Mutational analysis of a minibinder designed against a UPF0310 protein

The target is the UPF0310 protein SAMN04488554_3672, from Actinomycetota, or possibly one domain of it: MTYWVNTVCLDHARVGVREGIVQADHGKPDRLRRLARGDGIVLYSPRTSMRSGTPVQEFTALGHVTDEECYQVQLTATFHPWRRHVNWYRVDPAPVAGLRDRLSFVPEGRSWGMPFRRGLLTIPAADFATIARAMNSSPAMGWAARCRPNELEPRRSSGRRRTVRS

The starting design is a helical minibinder of 86 residues: DIEEYFEKNGGDPDALSKAFEEALEGASPELKEAIENADLDFDEYLAILERYAEFDESGKKYLALAKEYYKQFGVDVDEELEEIRR

Backbone model:
């Protein structure tokens, strides 16, 4: 079981939710082929649009992959993106600012944006669960079906827990 | 050795964050601005990191940390940089 974050602007996230799909890497298939059926996926939106938008900085969609293989569509004569089908849950967006101190994959400080620069990346199950809870998703929505309860606990025990939330 | 340090400490989010901030302490204002610029695409970002790694020790440390960070996600930064040069 693998959990993923994908970085897309809000306008593209809304299209993806409406169409029940995910695209990555400008419509290329290679990274999408790494998604397995049942994998959890969350969208992060840094801004409303790619170039002229305003800041959003929220996790904006949450779901799981429902197909086995990517497929290609023709959106225009010159743009033929590859896609995967996703069951997007009904959830609330969650600002990253309130979460990033609790996400082990996100560096603190000025480098916090590193995981969101490349688009599709794997993340720890505990971090995905933290994001999902902040988006008001329960484990019963399907993304936790193959996880043991302790695999979803925050990864705070290594080294960091020697002091109380310091 | 940064690779050895990261293997021993790279799974600890506090150690990772501290290493990045320490590498930035001596970094030029230009490198800091590039790191904070959310509009750079990944290839532009990596090219800037490589450029500053050629000219100062803080840039070298930051690039090495970034390589180890992305390696956790199956991203080979050296391979990406070679493709940019083509």
């Amino acid at each position: 079981m693998t959990y993923w974050v994908n970085t897309v602007c809000l306008d593209h996230a809304r299209v993806g939710v409406r169409e029940g799909i995910v695209q990555a890497d400008h419509g290329k298939p290679d990274r999408l082929r790494r998604l397995a059926r049942g994998d959890g996926i969350v969208l992060y939106s840094p801004r409303t649009s790619m170039r002229s938008g305003t800041p959003v900085q929220e996790f904006t969609a949450l779901g799981h992959v429902t197909d086995e293989e990517c497929y290609q569509v023709q959106l225009t004569a010159t743009f033929h993106p590859w896609r995967r089908h996703v069951n997007w849950y009904r959830v609330d967006p969650a600002p990253v600012a309130g979460l990033r101190d609790r996400l082990s994959f996100v560096p603190e400080g000025r480098s916090w944006g590193m995981p969101f620069r490349r688009g599709l990346l794997t993340i720890p199950a505990a971090d995905f669960a933290t994001i999902a809870r902040a988006m008001n998703s329960s484990p019963a929505m399907g993304w936790a079906a193959r996880c043991r309860p302790n695999e979803l606990e925050p990864r705070r025990s290594s080294g960091r827990r020697r002091t109380v939330r310091s | 050795d940064i690779e050895e340090y990261f293997e021993k400490n790279g799974g600890d989010p506090d150690a990772l964050s501290k290493a990045f901030e320490e590498a930035l302490e001596g970094a030029s204002p230009e490198l800091k601005e590039a790191i904070e610029n959310a509009d750079l695409d990944f290839d532009e970002y990596l090219a800037i990191l490589e450029r500053y790694a050629e000219f100062d020790e803080s840039g070298k440390k930051y690039l090495a940390l970034a390589k180890e960070y992305y390696k956790q996600f199956g991203v080979d930064v050296d391979e990406e940089l070679e493709e940019i040069r083509r």

The site centres on target residues Arg100 to Arg118, a run of loops and short helical segments. It combines the nonpolar side chains of Phe105, Pro107, Met114 and Pro115 with acidic Glu108 and basic Arg110, Arg117 and Arg118. The binder faces it mainly with helices 2 to 5. All structures and binding outcomes described here are computer predictions, not measurements. Each mutant is compared with the parent sequence, meaning the best design up to that point.

The first mutant combines S17H and Y70H. In the binder, Ser17 of helix 2 rests against the target's Glu108 and hydrogen bonds to its backbone, while Tyr70 of helix 5 does the same with Met114. Predicted affinity falls sharply, and the starting design remains the parent. The mutant cannot be placed on the target with confidence, so its contacts are unknown. Histidine may be too bulky for one position or too short for the other, but the two effects cannot be separated.

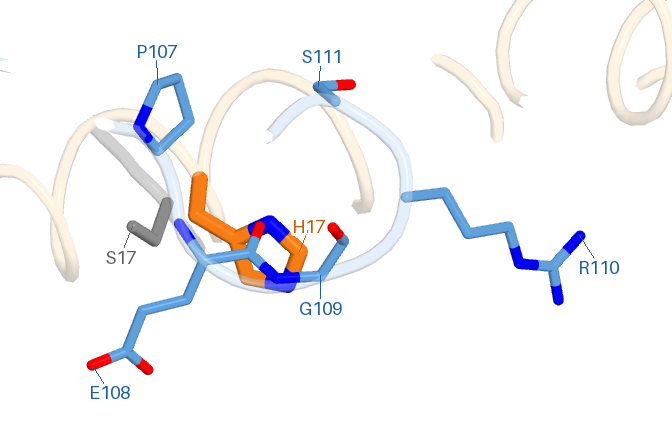
S17H laid onto the parent's pose near target residues Pro107 to Ser111, with the old side chain gray, the new one orange and the target blue. In every panel, a dashed line is a polar contact in that particular model; the text goes by what most predictions agree on, which may be fewer bonds.

D14K reverses a charge in helix 2, where the binder's Asp14 lies close to the similarly charged Glu108 of the target. The mutation is predicted to strengthen binding greatly and is carried forward. Lys14 hydrogen bonds to the target backbone at Arg100, Leu103 and Val106, and lies along Ser104, Val106 and Glu108. The binder's Pro13 shifts from Ser104 to Phe105. The gain probably comes both from removing repulsion and from offering an amino group to exposed backbone carbonyls.

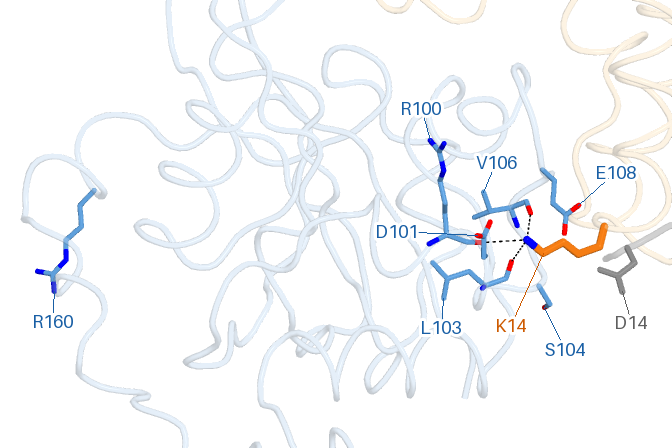
D14K with target residues including Arg100, Leu103, Ser104, Val106 and Glu108.

Y45F removes the hydroxyl from Tyr45 in helix 4, a residue that leans on the target's Arg117. Predicted affinity rises, and this mutant becomes the parent sequence. Phe45 keeps the Arg117 contact and also reaches Met114, suggesting that a wholly nonpolar ring settles better beside the methionine. Elsewhere, the binder's Glu25 and Glu36 form salt bridges with Arg110 and its Ala38 meets Trp112, although Ala34 loses a backbone hydrogen bond to Arg117.

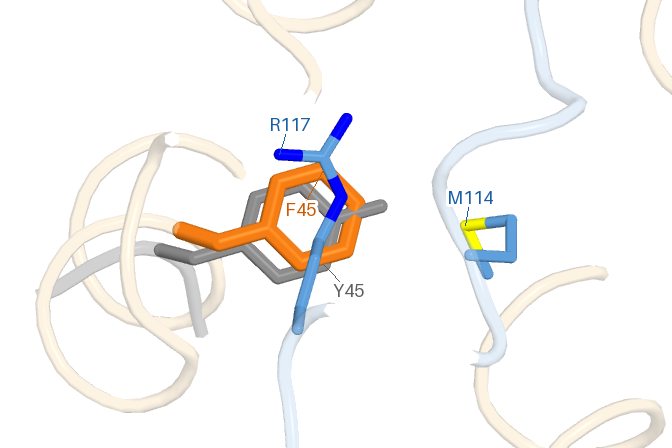
Y45F with the target's Met114 and Arg117.

I35Q introduces a polar side chain in helix 3, where Ile35 hydrogen bonds through its backbone to the target's Arg117. Binding is predicted to weaken, so isoleucine stays. Gln35 preserves that bond and adds one to Ser111, but the binder's Glu36 loses its hold on Arg110 and Ala38 leaves Trp112. The longer side chain may gain its hydrogen bond at the expense of its neighbours' fit.

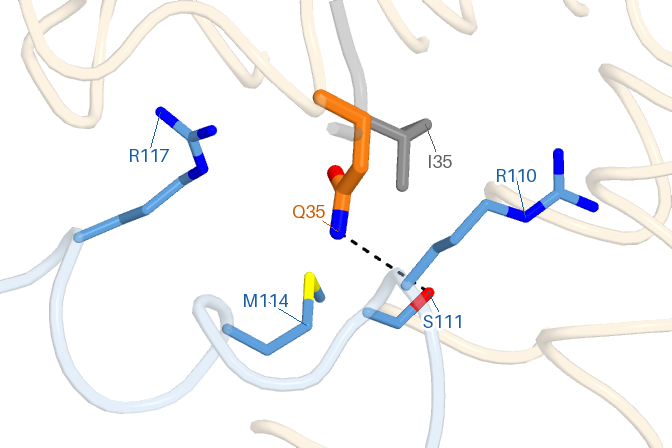
I35Q with the target's Arg110, Ser111, Met114 and Arg117.

In F42D, aspartate replaces a helix 4 phenylalanine that lies against the target's Arg117 and Arg118 and shares a main-chain hydrogen bond with Arg117. The result is a large fall in predicted affinity, and the mutation is discarded. Asp42 retains these contacts and even forms a salt bridge with Arg118, while the binder's Leu40 loses its bond to Arg117. Arginine offers a flat guanidinium group and an aliphatic stem as well as a charge, and an aromatic ring presumably covers these better than a small carboxylate can.

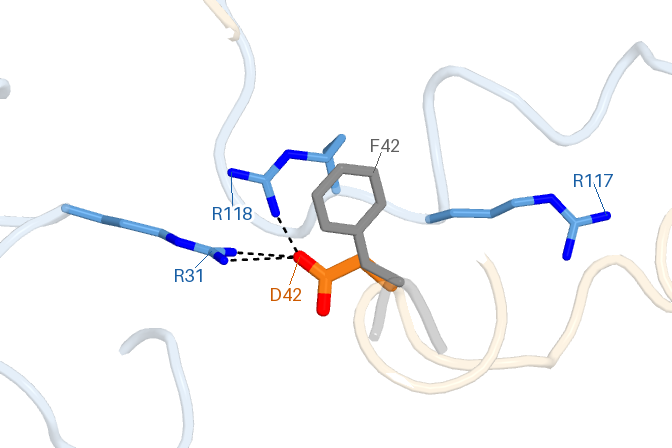
F42D with the target's Arg31, Arg117 and Arg118.

E21L alters Glu21 of helix 2, which lies along the target's Arg110, pairs with its charge and hydrogen bonds to its backbone. This mutation is predicted to weaken binding severely and is not kept. Leu21 makes no lasting contact with the target, and the salt bridge from the binder's Glu25 also disappears. Leucine can supply neither the charge nor the hydrogen bond, which is the likely cause.

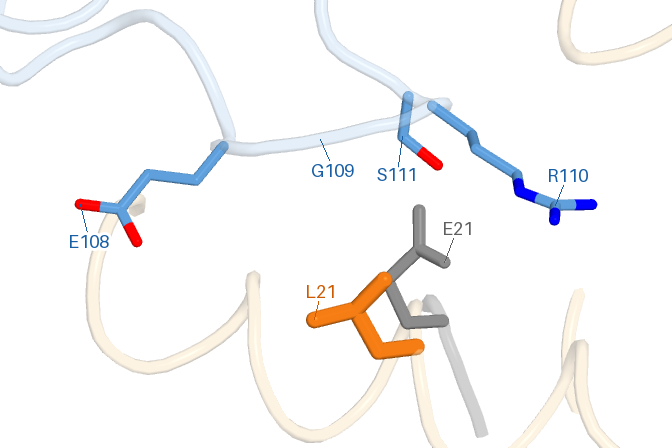
E21L with target residues Glu108 to Ser111.

L40Y falls in the loop before helix 4, where the backbone of Leu40 hydrogen bonds to the target's Arg117. Predicted affinity is essentially unchanged, and the parent is retained. Tyr40 has no persistent target contact, and the binder also loses the contacts of Lys14 with Glu108, Glu25 with Arg110 and Ala38 with Trp112. These interactions thus appear to be dispensable in this setting.

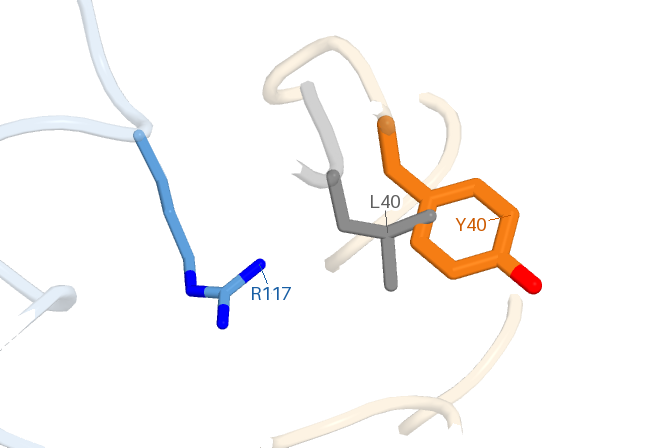
L40Y with the target's Arg117.

The next mutant pairs E25G with A38F. Glu25 of helix 2 forms a salt bridge with the target's Arg110, and Ala38, in a binder loop, touches Trp112. Together the mutations are predicted to weaken binding, and neither is adopted. Gly25 only grazes Arg110, Phe38 only brushes Arg117, and the bond from Leu40 is lost. Since L40Y shed the same contacts without penalty, they explain the result poorly. Glycine may destabilize the helix, or phenylalanine may crowd the loop.

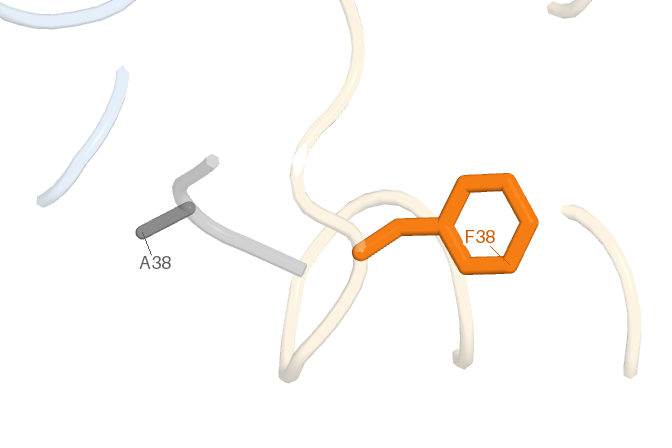
A38F with the parent laid onto the mutant's pose and no target residue near enough to draw.

I35V and Y52E are also made together. Ile35 has its backbone bond to the target's Arg117, whereas Tyr52 in helix 4 has no regular contact with the target. Predicted affinity increases, and both mutations enter the parent sequence. Val35 keeps the bond and now nestles against Arg110 and Ser111, and the binder's Lys32 is no longer close to the like charge of Arg110. Glu52 remains off the interface. A compact nonpolar residue may fit position 35 better, consistent with the glutamine result, but added negative charge could also help against this arginine-rich site, so neither mutation can be credited alone.

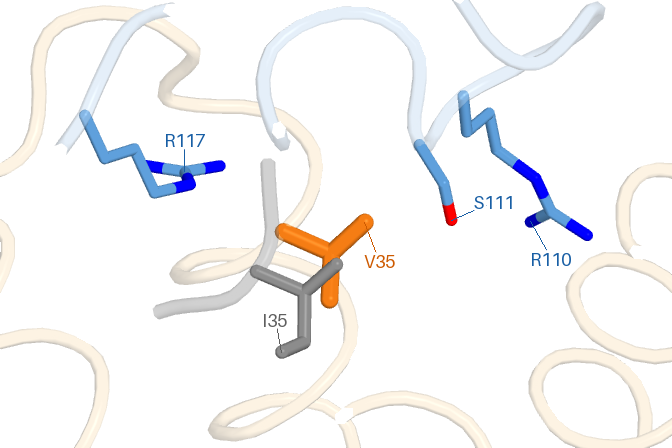
I35V with the target's Arg110, Ser111 and Arg117.

K60R exchanges basic residues in helix 5, at a position where lysine does not engage the target. Predicted binding holds level, and Lys60 stays. Arg60 likewise makes no contact and carries the same charge.

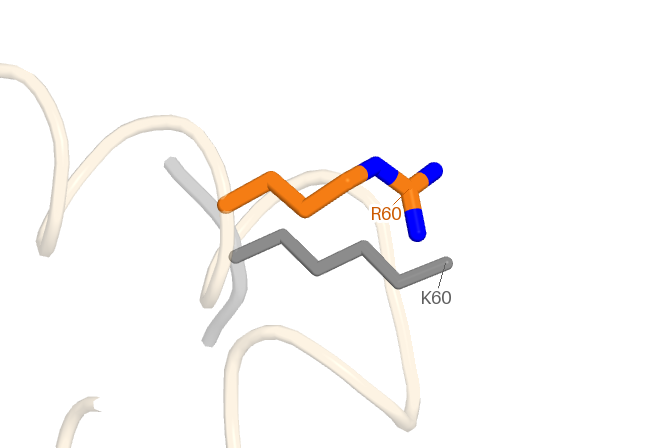
K60R, with no target residue near enough to draw.

F6L shortens Phe6 of helix 1, which has no stable contact with the target. There is no appreciable change in predicted affinity, and the parent stands. Leu6 is also away from the interface and preserves the nonpolar character of the position.

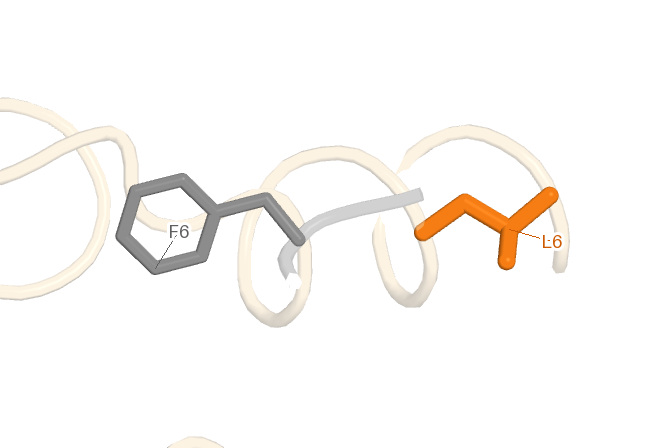
F6L with the parent laid onto the mutant's pose and no target residue near enough to draw.

V75I enlarges Val75, which sits in the loop after helix 5 and touches the target's Arg118. The mutant is predicted to bind about as well as the parent and is set aside. Ile75 makes the same contact, so the extra carbon seems to add little.

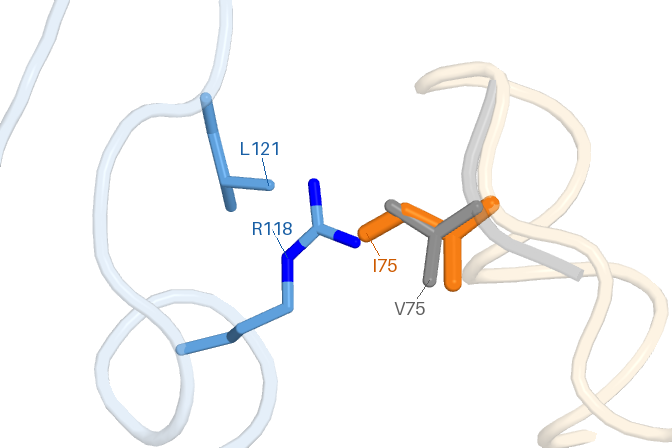
V75I with the target's Arg118 and Leu121.

Y69F removes the hydroxyl with which Tyr69 of helix 5 hydrogen bonds to the backbone of the target's Phe105, while its ring lies over Pro107, Met114 and Pro115. Predicted affinity scarcely moves, and tyrosine is retained. Phe69 loses the hydrogen bond but keeps the ring contacts, and the binder's Lys14 gains a main-chain bond with Ser104. The ring probably matters more than the hydroxyl, although the new bond could mask a small loss.

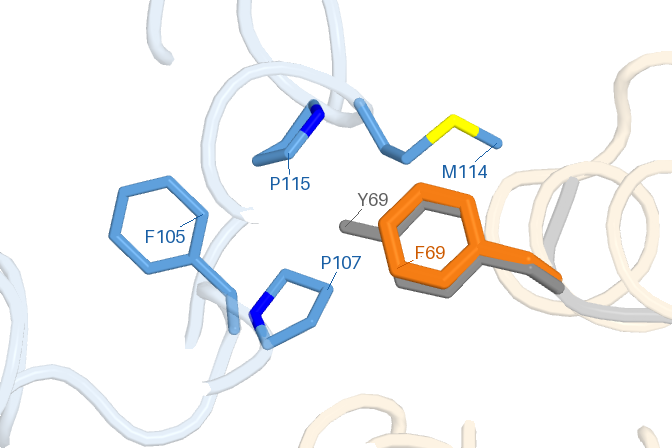
Y69F with the target's Phe105, Pro107, Met114 and Pro115.

F45I returns to helix 4, where Phe45 contacts the target's Met114 and Arg117. Predicted affinity falls, leaving phenylalanine in place. Ile45 reaches only Arg117, and other lost contacts include those of the binder's Phe20 with Met114 and Val35 with Arg110. Taken with Y45F, this suggests that the position needs the reach and flatness of a ring as well as nonpolar character.

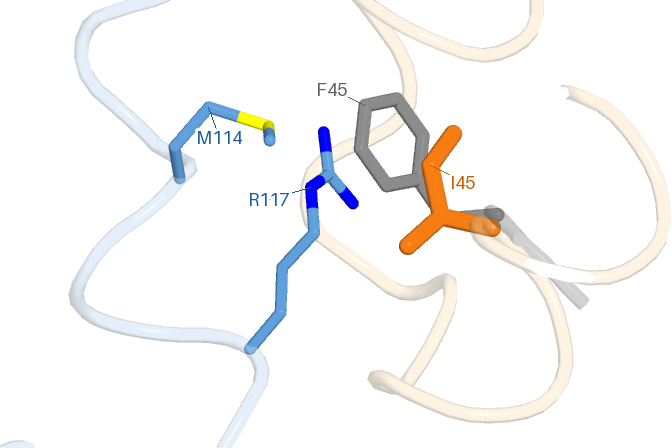
F45I with the target's Met114 and Arg117.

L40K puts a positive charge on the loop residue whose backbone bonds to the target's Arg117. The effect on predicted binding is negligible, and the mutation is not taken up. Lys40 keeps the bond, though the binder's Lys14 slips away from Glu108. As with tyrosine, the identity of this side chain appears unimportant.

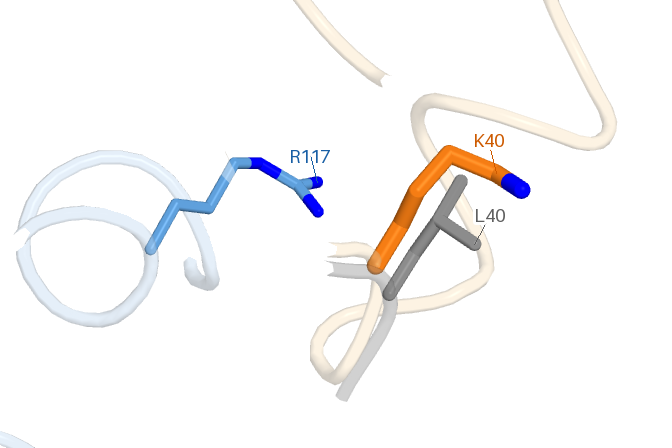
L40K with the target's Arg117.

S17M is combined with F73N. Ser17 touches the target's Glu108 and bonds to its backbone, and Phe73 of helix 5 rests against Phe105. The pair is predicted to weaken binding markedly and is rejected. Met17 contacts Pro107 instead of Glu108, while Asn73 leaves Phe105 for Leu121 and a backbone bond to Arg31. The binder's Phe20 loses Pro107 and Tyr69 loses its bond to Phe105, and new contacts with Gln57 and Lys28 evidently do not compensate. Loss of either the small hydrogen-bonding residue or the aromatic ring could be responsible.

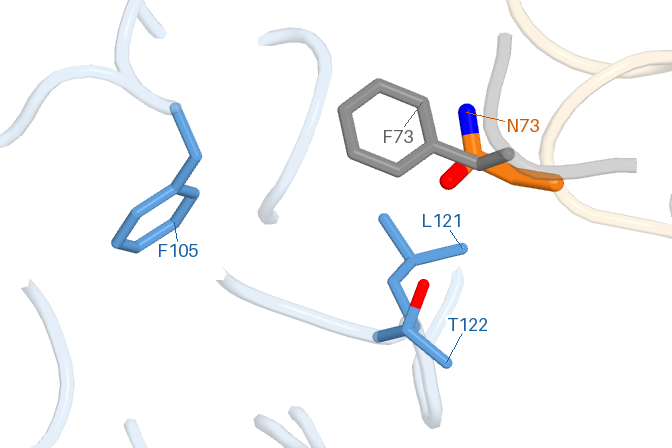
F73N with the target's Phe105, Leu121 and Thr122.

N37D adds a negative charge at Asn37, a loop residue whose backbone hydrogen bonds to the target's Arg117. Predicted affinity stays much the same, and so does the parent sequence. Asp37 keeps the bond but forms no salt bridge, consistent with an interaction that depends on the main chain alone.

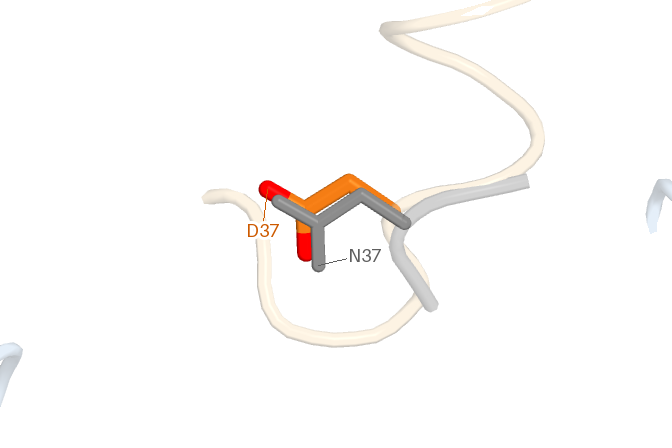
N37D, with no target residue near enough to draw.

The best design overall carries D14K, I35V, Y45F and Y52E. Its interface is modelled with confidence, and it is predicted to bind far more strongly than the starting design.

Its sequence is: DIEEYFEKNGGDPKALSKAFEEALEGASPELKEAVENADLDFDEFLAILEREAEFDESGKKYLALAKEYYKQFGVDVDEELEEIRR

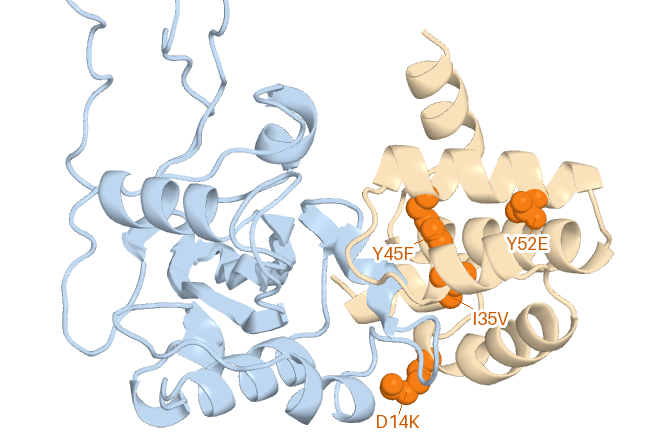
The final complex, with the target pale blue, the binder pale orange and the side chains that differ from the starting design as orange spheres.

The predictions favor a binder that treats the target's charged residues individually. Near Glu108, binder position 14 benefits from a lysine that can reach the target backbone, and aspartate is best avoided. Arg110 calls for glutamate at position 21, with Glu25 and Glu36 alongside and probably a compact nonpolar residue, rather than glutamine, at 35. Against Arg117 and Arg118, position 42 does much better with phenylalanine than with aspartate, despite the salt bridge the acid offers.

The nonpolar patch around the target's Phe105, Pro107, Met114 and Pro115 is covered by binder rings at positions 20, 45, 69, 70 and 73, with phenylalanine favored at 45 and either phenylalanine or tyrosine accepted at 69. Ser17, Tyr70 and Phe73 are prudent to keep, as are Glu25 and Ala38, although they were changed only in pairs. Positions 6, 37, 40, 60 and 75 tolerate the substitutions tried. Above all, the predictions argue against giving up an aromatic contact merely to add a salt bridge, or replacing the glutamate at 21 with a nonpolar side chain.